Designing an antibody Fv against Bacillus subtilis ComN

Target, the post-transcriptional regulator ComN: MEKHPADLYKDHVRPFLYSKLEEFKILGYDDVELESLWSYLTDKKWKKKTELSIYELASDILSVKIGEFMNYATVESFKTSNWLGSEEGQEALEELLR

Starting Fv, with heavy (HC) and light (LC) chains each numbered sequentially: VH: EVQLVQSGAEVKKPGESLKISCKGSGYTFTDYSIGWVRQMPGKGLEWMGDINPGDSLSYYSEKFKVQVTISADKSISTAYLQWSSLKASDTAMYYCARVHPRSFNSLDYWGQGTLVTVSS VL: DIVMTQTPLSLSVTPGQPASISCRSSQSLSLLDGMTFLHWYLQKPGQSPQLLIYEVSNRFEGVPDRFSGSGSGTDFTLKISRVEAEDVGVYYCMQTIQLPYTFGQGTKVEIK

Folding the sequences together gives this model.
Amino acid sequence: MEKHPADLYKDHVRPFLYSKLEEFKILGYDDVELESLWSYLTDKKWKKKTELSIYELASDILSVKIGEFMNYATVESFKTSNWLGSEEGQEALEELLR
Amino acid sequence: EVQLVQSGAEVKKPGESLKISCKGSGYTFTDYSIGWVRQMPGKGLEWMGDINPGDSLSYYSEKFKVQVTISADKSISTAYLQWSSLKASDTAMYYCARVHPRSFNSLDYWGQGTLVTVSS
Amino acid sequence: DIVMTQTPLSLSVTPGQPASISCRSSQSLSLLDGMTFLHWYLQKPGQSPQLLIYEVSNRFEGVPDRFSGSGSGTDFTLKISRVEAEDVGVYYCMQTIQLPYTFGQGTKVEIK
């Protein structure tokens, strides 16, 4: 598992993560895992983030849009399957990343 | 029943090392962070830092960053607070407390406290 | 660091009378969605602190309903509708919106 500077604060911002997961549930996405949301934040939203404050982390967490998160989650699920190695999988991945 | 049980009172001299413990029971230890709080004689409460026993990541308040080490042994559900060289100004009551993320990181259960007395 | 200021620092109350403790923070403890990271503890004489109220107004399990909390932003209040002998001790507010977590300096409640 890759380490990110924000990992030190994961427990400190966990209340905000739970709040976002509840928002997703209200929008009809009740299978979202906390770890998947965290991976989205560290891989995409905070990829180059080097200065960290709890206020900024909390604000970023609360501002996550379901559509952007779901695009990320879909791409990640394709990366872990044999389907990704097929021509069809490569074309689908390119389309999602566009 | 959630319980945090701390090690007993300590009387030490300046320069000595010390490691005090906080054992959690009645819950899944690795699901909650443990915080350490100092109370100097006749004074209020100060946040020293915390640890996630699941990944062993520790946070230290700047005031305590080089003064103490916070650690945990999840195999025995125990968190530790440790000094390599005690000073008389370390004389205080030390509490461990469980951080509850669904209660907005409030401290829902506290240990009974460990009194540390450092004197010549 | 967020400074938490409590007033009064000491309060002497006749049994059965109300008590009110104020806590003010140097920065807002509330986010735009209303989540507010302010909690109250009671430390009875010779005991560990115990959680009374979390997130402004939620009573922790076993806490009598004579305790109530209110406030938002930077101004918070703990009220005891009728003080009893078992309520004596030092009350602390605490913020958990920003590291390091900080406590108020405490309000000692005594029976006169």
């Amino acid at each position: 598992m890759e380490k990110h500077p924000a990992d030190l604060y994961k427990d400190h911002v966990r209340p905000f993560l739970y709040s976002k997961l509840e928002e997703f549930k209200i929008l009809g996405y009740d299978d979202v895992e906390l770890e998947s949301l965290w991976s989205y934040l560290t891989d995409k939203k905070w990829k180059k983030k080097t200065e960290l404050s709890i206020y900024e982390l909390a604000s970023d967490i609360l501002s996550v849009k379901i559509g952007e998160f779901m695009n990320y989650a879909t791409v990640e699920s394709f990366k872990t399957s044999n389907w990704l190695g097929s021509e069809e999988g490569q074309e689908a991945l390119e389309e999602l990343l566009r | 029943e959630v319980q945090l049980v701390q090690s007993g009172a300590e009387v030490k001299k300046p320069g000595e090392s010390l490691k005090i413990s906080c054992k959690g029971s009645g819950y899944t230890f690795t699901d909650y962070s443990i915080g350490w709080v100092r109370q100097m004689p006749g004074k209020g409460l100060e946040w020293m830092g915390d640890i996630n026993p699941g990944d062993s990541l520790s946070y230290y308040s700047e005031k305590f960053k080089v003064q103490v080490t916070i650690s945990a042994d999840k195999s025995i559900s125990t968190a530790y607070l440790q000094w390599s060289s005690l000073k008389a100004s370390d004389t205080a009551m030390y509490y461990c407390a469980r951080v509850h993320p669904r209660s907005f990181n409030s401290l829902d259960y506290w240990g009974q406290g460990t009194l540390v007395t450092v004197s010549s | 660091d967020i400074v938490m200021t409590q007033t009064p620092l000491s309060l002497s109350v006749t049994p059965g009378q109300p008590a009110s403790i104020s806590c003010r923070s140097s920065q807002s403890l509330s986010l735009l969605d209303g989540m507010t990271f302010l909690h109250w503890y009671l430390q009875k004489p010779g005991q560990s602190p115990q959680l009374l109220i979390y997130e402004v107004s939620n009573r922790f399990e076993g806490v009598p309903d004579r305790f109530s909390g209110s406030g938002s932003g930077t101004d918070f209040t703990l009220k005891i509708s009728r003080v009893e002998a078992e309520d004596v001790g030092v009350y602390y507010c605490m913020q958990t919106i920003q590291l390091p977590y900080t406590f108020g300096q405490g309000t000692k409640v005594e029976i006169k």

All structures and binding effects described here are computed, and none has been measured.

1. HC S33I in CDR-H1 and LC M35Q in CDR-L1 are together predicted to diminish binding. One trades a small hydroxyl for a branched hydrophobe, and the other makes a greasy side chain polar. Neither this variant nor the starting Fv docks reliably, so contacts cannot explain the result. The starting design stays.

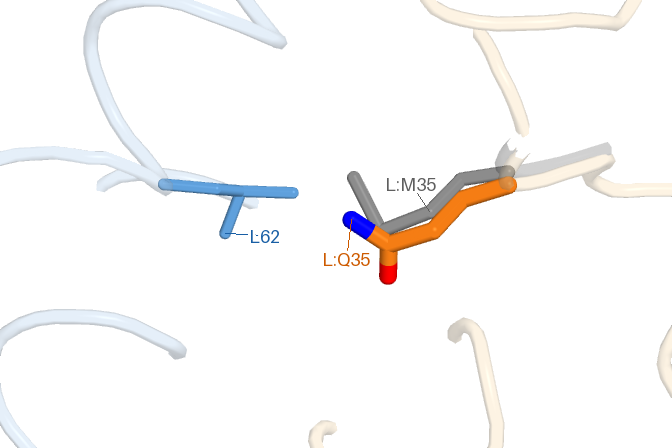
LC M35Q near target Leu62, with the old binder overlaid on the new pose (old side chain gray, new orange, target residues blue). Here and below, any dashes link polar atoms that lie close in one sampled model; some don't hold up in repeat predictions, and the text doesn't count them.

2. With LC L31Y in CDR-L1 and LC L99H in CDR-L3, the Fv is less likely to bind, by the model. Both leucines become more polar rings, but the placement remains too uncertain to interpret. Both mutations are dropped.

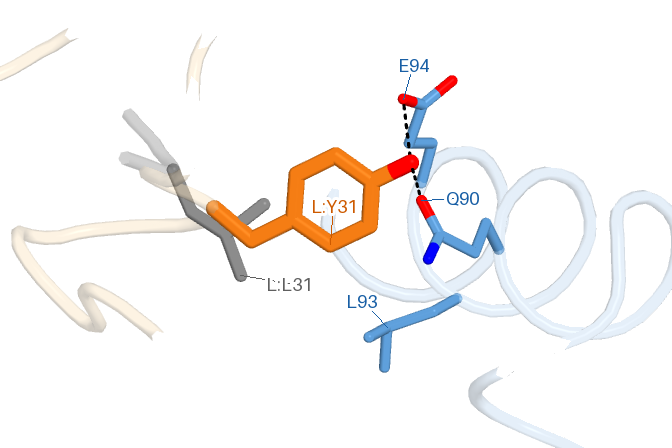
LC L31Y with target Gln90, Leu93 and Glu94, the old binder overlaid on the new pose.

3. HC S58A, HC P101F and LC I97L are predicted to boost binding. The Fv now takes a definite position, with HC Phe101 in CDR-H3 lying against target Asp11, Arg14 and Tyr18. HC Ala58 only grazes target Leu8, and LC Leu97 brushes target Phe16 and Ile54. A flat ring suits arginine and tyrosine neighbours, though this step cannot separate the mutations. All three carry forward.

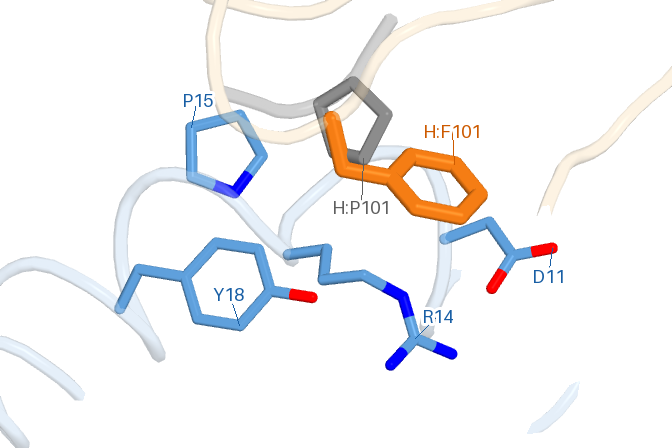
HC P101F with target Asp11, Arg14, Pro15 and Tyr18.

4. HC V99I, HC F101P and LC M35L leave predicted binding about the same. HC residue 99 makes no lasting contact in either form, and HC Pro101 keeps target Arg14 and Tyr18 but loses Asp11. LC Leu35 keeps target Phe16 while giving up Ser19 and Leu62, and LC Leu31 gains target Tyr55. The ring at HC 101 thus seems dispensable in this combination. The step 3 design remains the best so far.

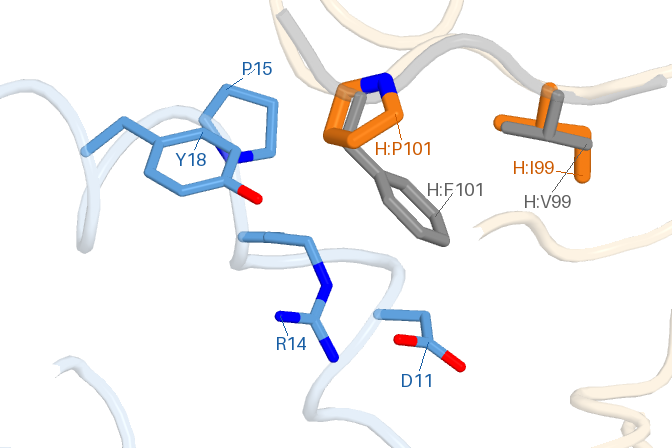
HC F101P and V99I with target Asp11, Arg14, Pro15 and Tyr18.

5. Pairing HC L57I with LC L31F is predicted to boost binding greatly. LC Leu31 reached only target Phe16, whereas Phe31 also meets Tyr55, Ala58, Ser59 and Leu62. A rigid, nonpolar ring plausibly fills this largely hydrophobic patch between helices. In CDR-H2, HC Ile57 keeps target Leu8 and leaves Asp7, while HC Tyr59 gains target Leu8 and Tyr9. Either mutation may contribute, and both are kept.

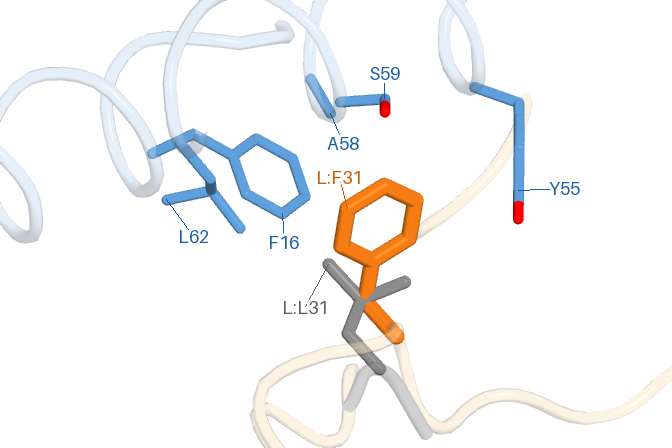
LC L31F with target Phe16, Tyr55, Ala58, Ser59 and Leu62.

6. HC D50A with HC R102I makes the Fv far less likely to bind, by the model. HC Asp50 in CDR-H2 had hydrogen-bonded to target His12, which an alanine side chain cannot do, and HC Arg102 in CDR-H3 had rested on target Tyr18. Either loss could explain why the variant no longer docks convincingly. Neither mutation is kept.

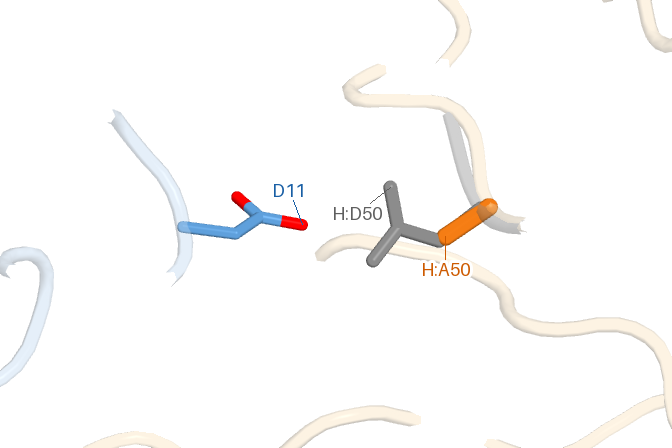
HC D50A near target Asp11, with the old binder superimposed on the new pose.

7. HC N105W, LC F31V and LC L97I are predicted to diminish binding sharply. HC Asn105 in CDR-H3 had hydrogen-bonded to the target backbone at Asp11 and His12 and touched Pro15, a close fit that tryptophan may be too large for. Valine shortens LC 31, while LC Leu97 had little contact to lose. The new placement is unreliable, and the set is discarded.

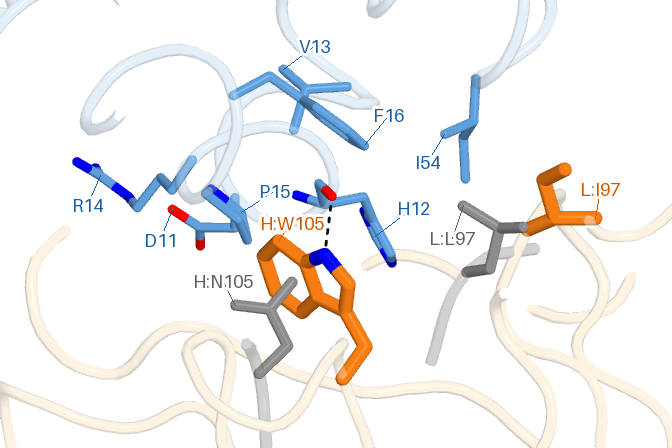
HC N105W and LC L97I with target Asp11 through Phe16 and Ile54.

8. Combining HC D50Q, LC F31T and LC L99M leaves the Fv much less likely to bind, by the model. No trustworthy complex emerges. HC Asp50 and LC Leu99 had both touched target His12, with the leucine also meeting target Tyr9 and Ile54. Disturbing them while putting a small polar threonine at the hydrophobic patch may weaken both areas at once. The step 5 design stands.

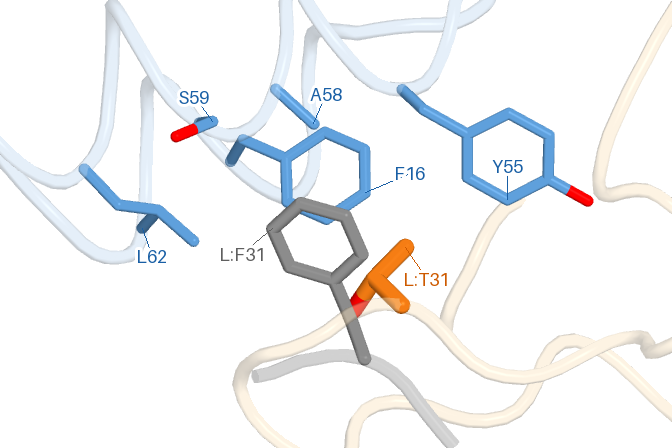
LC F31T with target Phe16, Tyr55, Ala58, Ser59 and Leu62.

9. HC N52Y plus LC F31L is predicted to diminish binding severely. HC Asn52 in CDR-H2 had hydrogen-bonded to target Asp11, and the much longer tyrosine probably cannot copy that geometry. LC 31 also loses its ring. The model cannot place this variant with any certainty, and it is dropped.

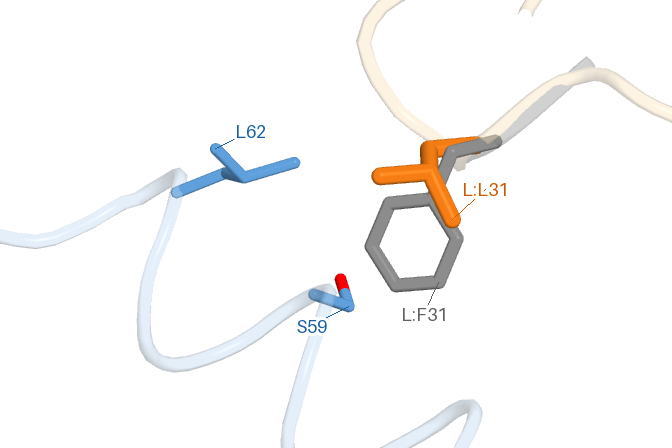
LC F31L with target Ser59 and Leu62, the old binder overlaid on the new pose.

10. HC F101R, HC R102M and LC F31M make binding far less likely, by the model. Both methionines keep their predecessors' partners. HC Arg101 leaves target Arg14 and Tyr18, touches His12 and bonds to the Asp11 backbone, while HC Asn105 loses its own bond there and its contact with target Pro15. New contacts from LC Asp33 to target Ser19 and LC Gln98 to target Tyr55 apparently do not compensate. The mutations are rejected.

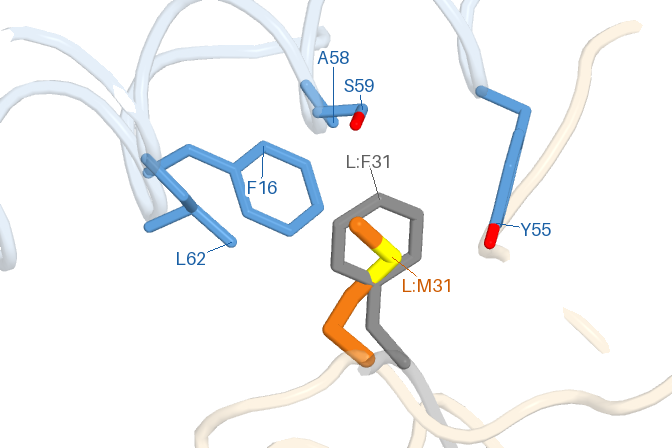
LC F31M with target Phe16, Tyr55, Ala58, Ser59 and Leu62.

11. Together, HC S33I and LC F31L are predicted to diminish binding greatly. Isoleucine lacks the hydroxyl with which HC Ser33 can bond to target Asp11, and leucine at LC 31 covered less of the hydrophobic patch in earlier steps. Both are plausible causes, but the docking is too doubtful to confirm either. The best design so far is unchanged.

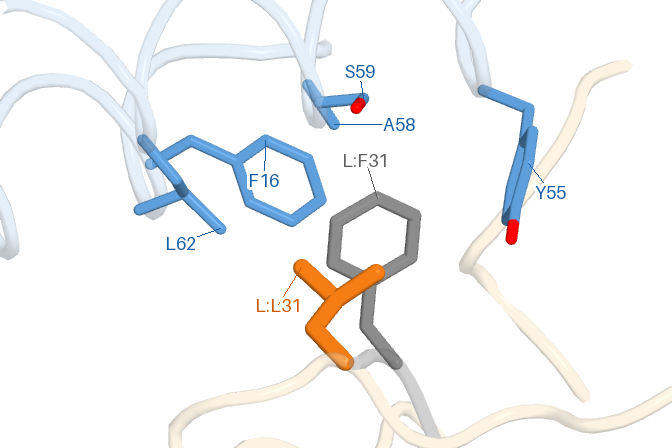
LC F31L beside target Phe16, Tyr55, Ala58, Ser59 and Leu62.

12. HC F101P and LC F31L, both returns to starting residues, leave the Fv much less likely to bind, by the model. LC Leu31 retains only target Phe16 and Tyr55. Target Asp11 loses its contacts with HC 101 and HC Ser33 and now lies near the like-charged HC Asp55, while HC Tyr59 slips off target Leu8 and Tyr9. Since proline was tolerated in step 4, the missing LC ring is the likelier cause, though not a proven one. Both phenylalanines stay.

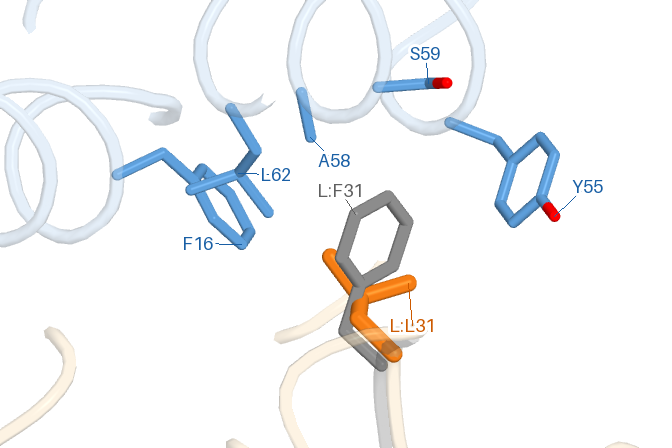
LC F31L shown with target Phe16, Tyr55, Ala58, Ser59 and Leu62.

13. HC D55E in CDR-H2 and LC D33N in CDR-L1 are predicted to boost binding. HC Asp55 had no stable partner, but glutamate, one carbon longer, forms a salt bridge with target Lys10, despite also approaching target Glu35. LC Asn33 sheds a charge and still touches target Leu62, which may suit that nonpolar neighbour. LC Met35 gains target Pro15, and HC Tyr59 loses target Leu8. This becomes the best design so far.

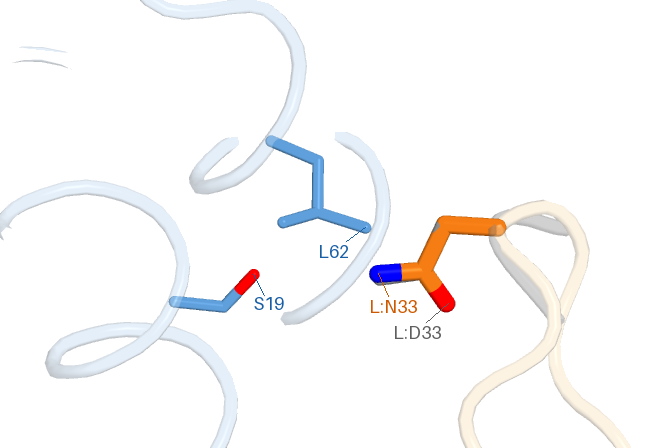
LC D33N with target Ser19 and Leu62.

14. With LC F31L and LC N33G, the Fv is far less likely to bind, by the model. LC Leu31 loses target Ala58, Ser59 and Leu62, glycine also lets go of Leu62, and HC Ser33 no longer bonds to target Asp11. LC Met35 shifts from target Pro15 to Leu62 and LC Gln27 bonds to target Tyr55, seemingly too little to offset the thinner packing. Neither mutation carries forward.

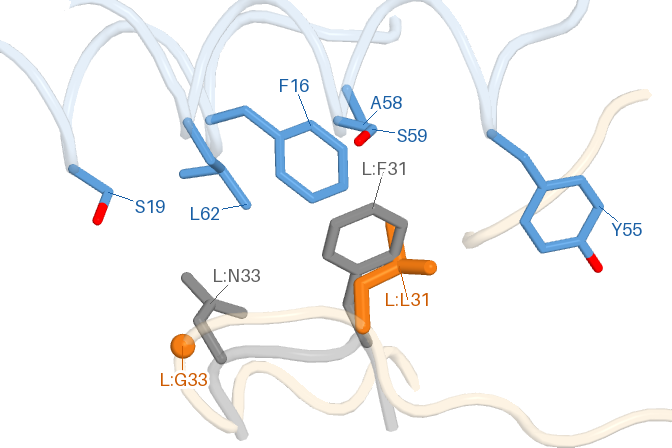
LC F31L and N33G with target Phe16, Ser19, Tyr55, Ala58, Ser59 and Leu62.

15. HC N52K and HC N105S are predicted to diminish binding steeply. Both asparagines had hydrogen-bonded to the target, HC Asn52 at Asp11 and HC Asn105 at the backbone of Asp11 and His12. Lysine looks like a good partner for an aspartate but may be too long here, and serine may be too short. The variant finds no dependable position and is dropped.

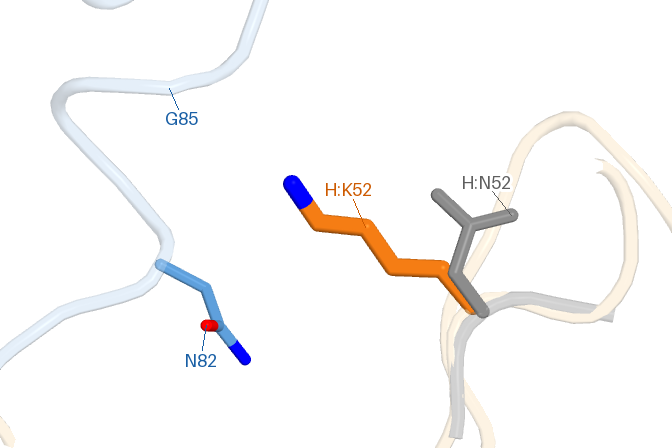
HC N52K with target Asn82 and Gly85, the old binder superimposed on the new pose.

16. HC I57Y, HC Y59S and LC F31V make the Fv less likely to bind, by the model. HC Tyr57 leaves target Leu8 for Asp7 and a hydrogen bond to Lys3. HC Ser59 only skims target Leu8 and His12, where tyrosine had covered Tyr9 and His12, and LC Val31 keeps just target Phe16 and Leu62. HC Glu55 gains a salt bridge to target Arg14 but nears Asp11, which loses its bond to HC Ser33. The lost packing may outweigh the new polar contacts. The step 13 design stays.

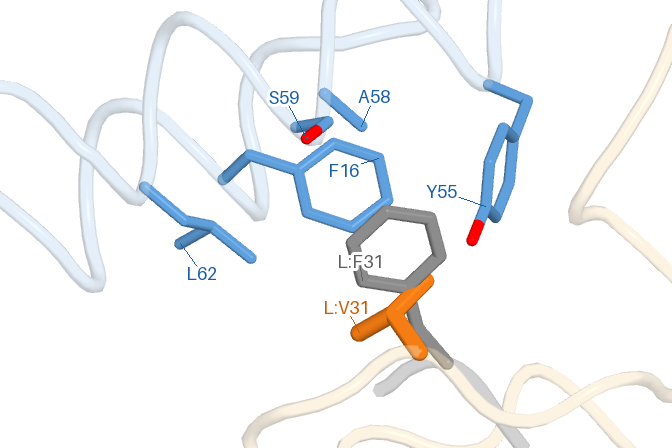
LC F31V with target Phe16, Tyr55, Ala58, Ser59 and Leu62.

17. HC I57D with LC S30F is predicted to diminish binding greatly. LC 30 has no consistent target contact either way. HC Asp57 exchanges nonpolar contact with target Leu8 for a salt bridge to Lys3, and HC Asn105 loses its bond to the target Asp11 backbone. Charged groups pay a price for leaving water, which this bridge may not repay. The pair is discarded.

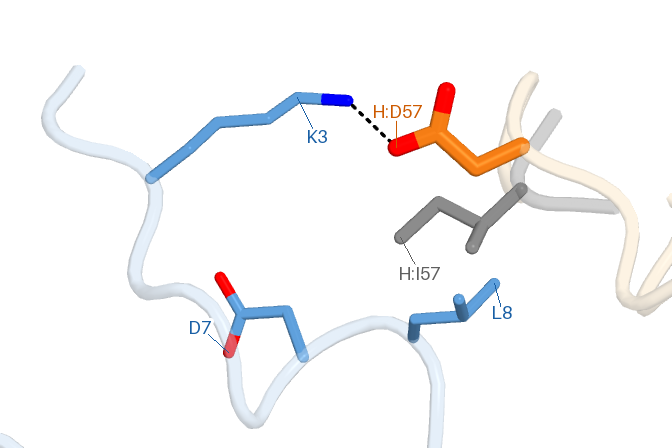
HC I57D with target Lys3, Asp7 and Leu8.

18. After LC S30M, LC F31W and LC Q98V, binding is much less likely, by the model. Tryptophan reaches the same target residues as phenylalanine, LC Val98 sits against target Tyr55, and LC Met30 stays clear. However, HC Phe101 loses target Tyr18 and LC Asn33 loses target Leu62. The larger ring might nudge the Fv out of position, but the contacts do not fully explain so large a drop. None of these mutations is kept.

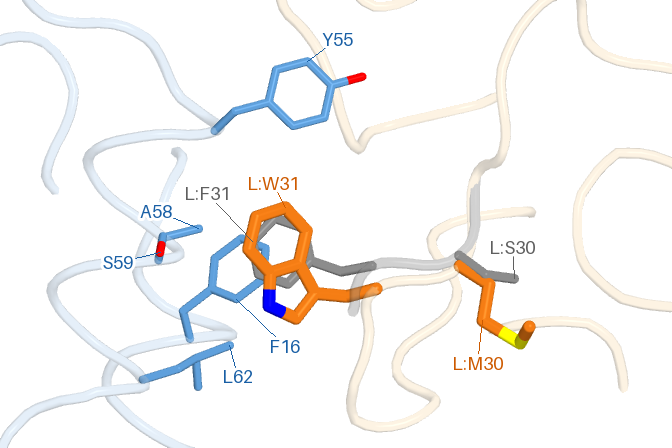
LC F31W and S30M with target Phe16, Tyr55, Ala58, Ser59 and Leu62.

19. HC Y59D and HC F101D are predicted to diminish binding severely. The old rings had covered target Tyr9 and His12, and target Asp11, Arg14 and Tyr18, respectively. Aspartates offer much less surface and could repel target Asp11, although the modelled complex is too uncertain to show this. Both are rejected.

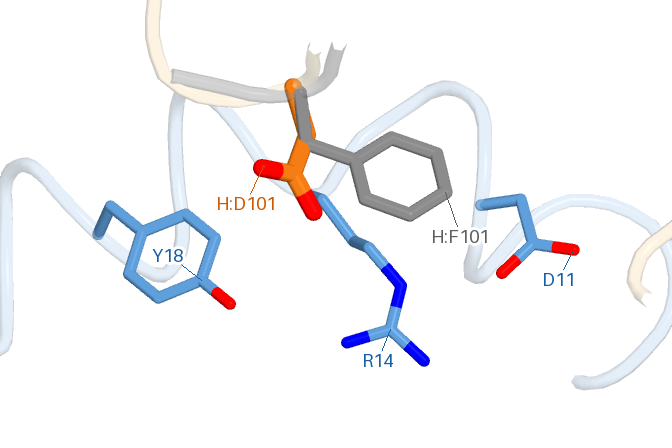
HC F101D with target Asp11, Arg14 and Tyr18.

The overall best is the step 13 design, carrying HC D55E, L57I, S58A and P101F with LC L31F, D33N and I97L. By the model, it has a well-defined interface and is far more likely to bind than the starting Fv.

Final sequence: VH: EVQLVQSGAEVKKPGESLKISCKGSGYTFTDYSIGWVRQMPGKGLEWMGDINPGESIAYYSEKFKVQVTISADKSISTAYLQWSSLKASDTAMYYCARVHFRSFNSLDYWGQGTLVTVSS VL: DIVMTQTPLSLSVTPGQPASISCRSSQSLSFLNGMTFLHWYLQKPGQSPQLLIYEVSNRFEGVPDRFSGSGSGTDFTLKISRVEAEDVGVYYCMQTLQLPYTFGQGTKVEIK

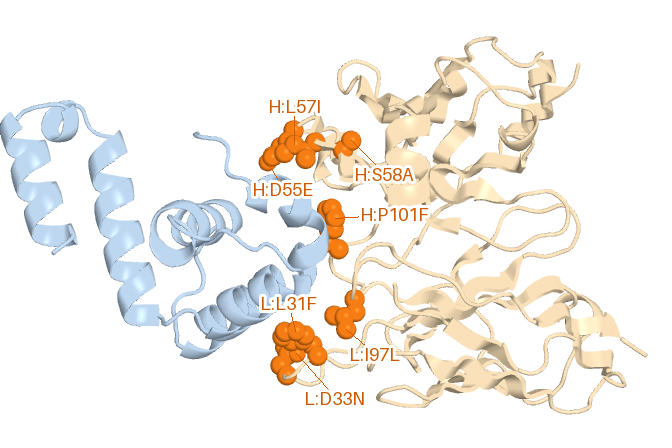
The final complex, with the target pale blue, the binder pale orange and side chains that differ from the start as orange spheres.

Against ComN, the predictions favor phenylalanine at LC 31, facing target Phe16, Tyr55, Ala58, Ser59 and Leu62. Every variant replacing it with a smaller, more flexible or larger residue fares worse, though always alongside other mutations. Nonpolar LC Leu32, Met35, Phe37 and Leu99 extend that packing.

Around target Asp11 and His12, the predictions favor short hydrogen-bonding side chains: HC Ser33, Asp50, Asn52 and Asn105. Beside them, the preferred design places HC Ile57 on target Leu8, HC Tyr59 on target Tyr9 and His12, and HC Phe101 and Arg102 on target Tyr18, with HC Glu55 reaching target Lys10.

The modelled results argue against enlarging or stripping those short polar residues, putting aspartate at the packing positions HC 57, 59 and 101, or giving up nonpolar contact just to gain a hydrogen bond or salt bridge.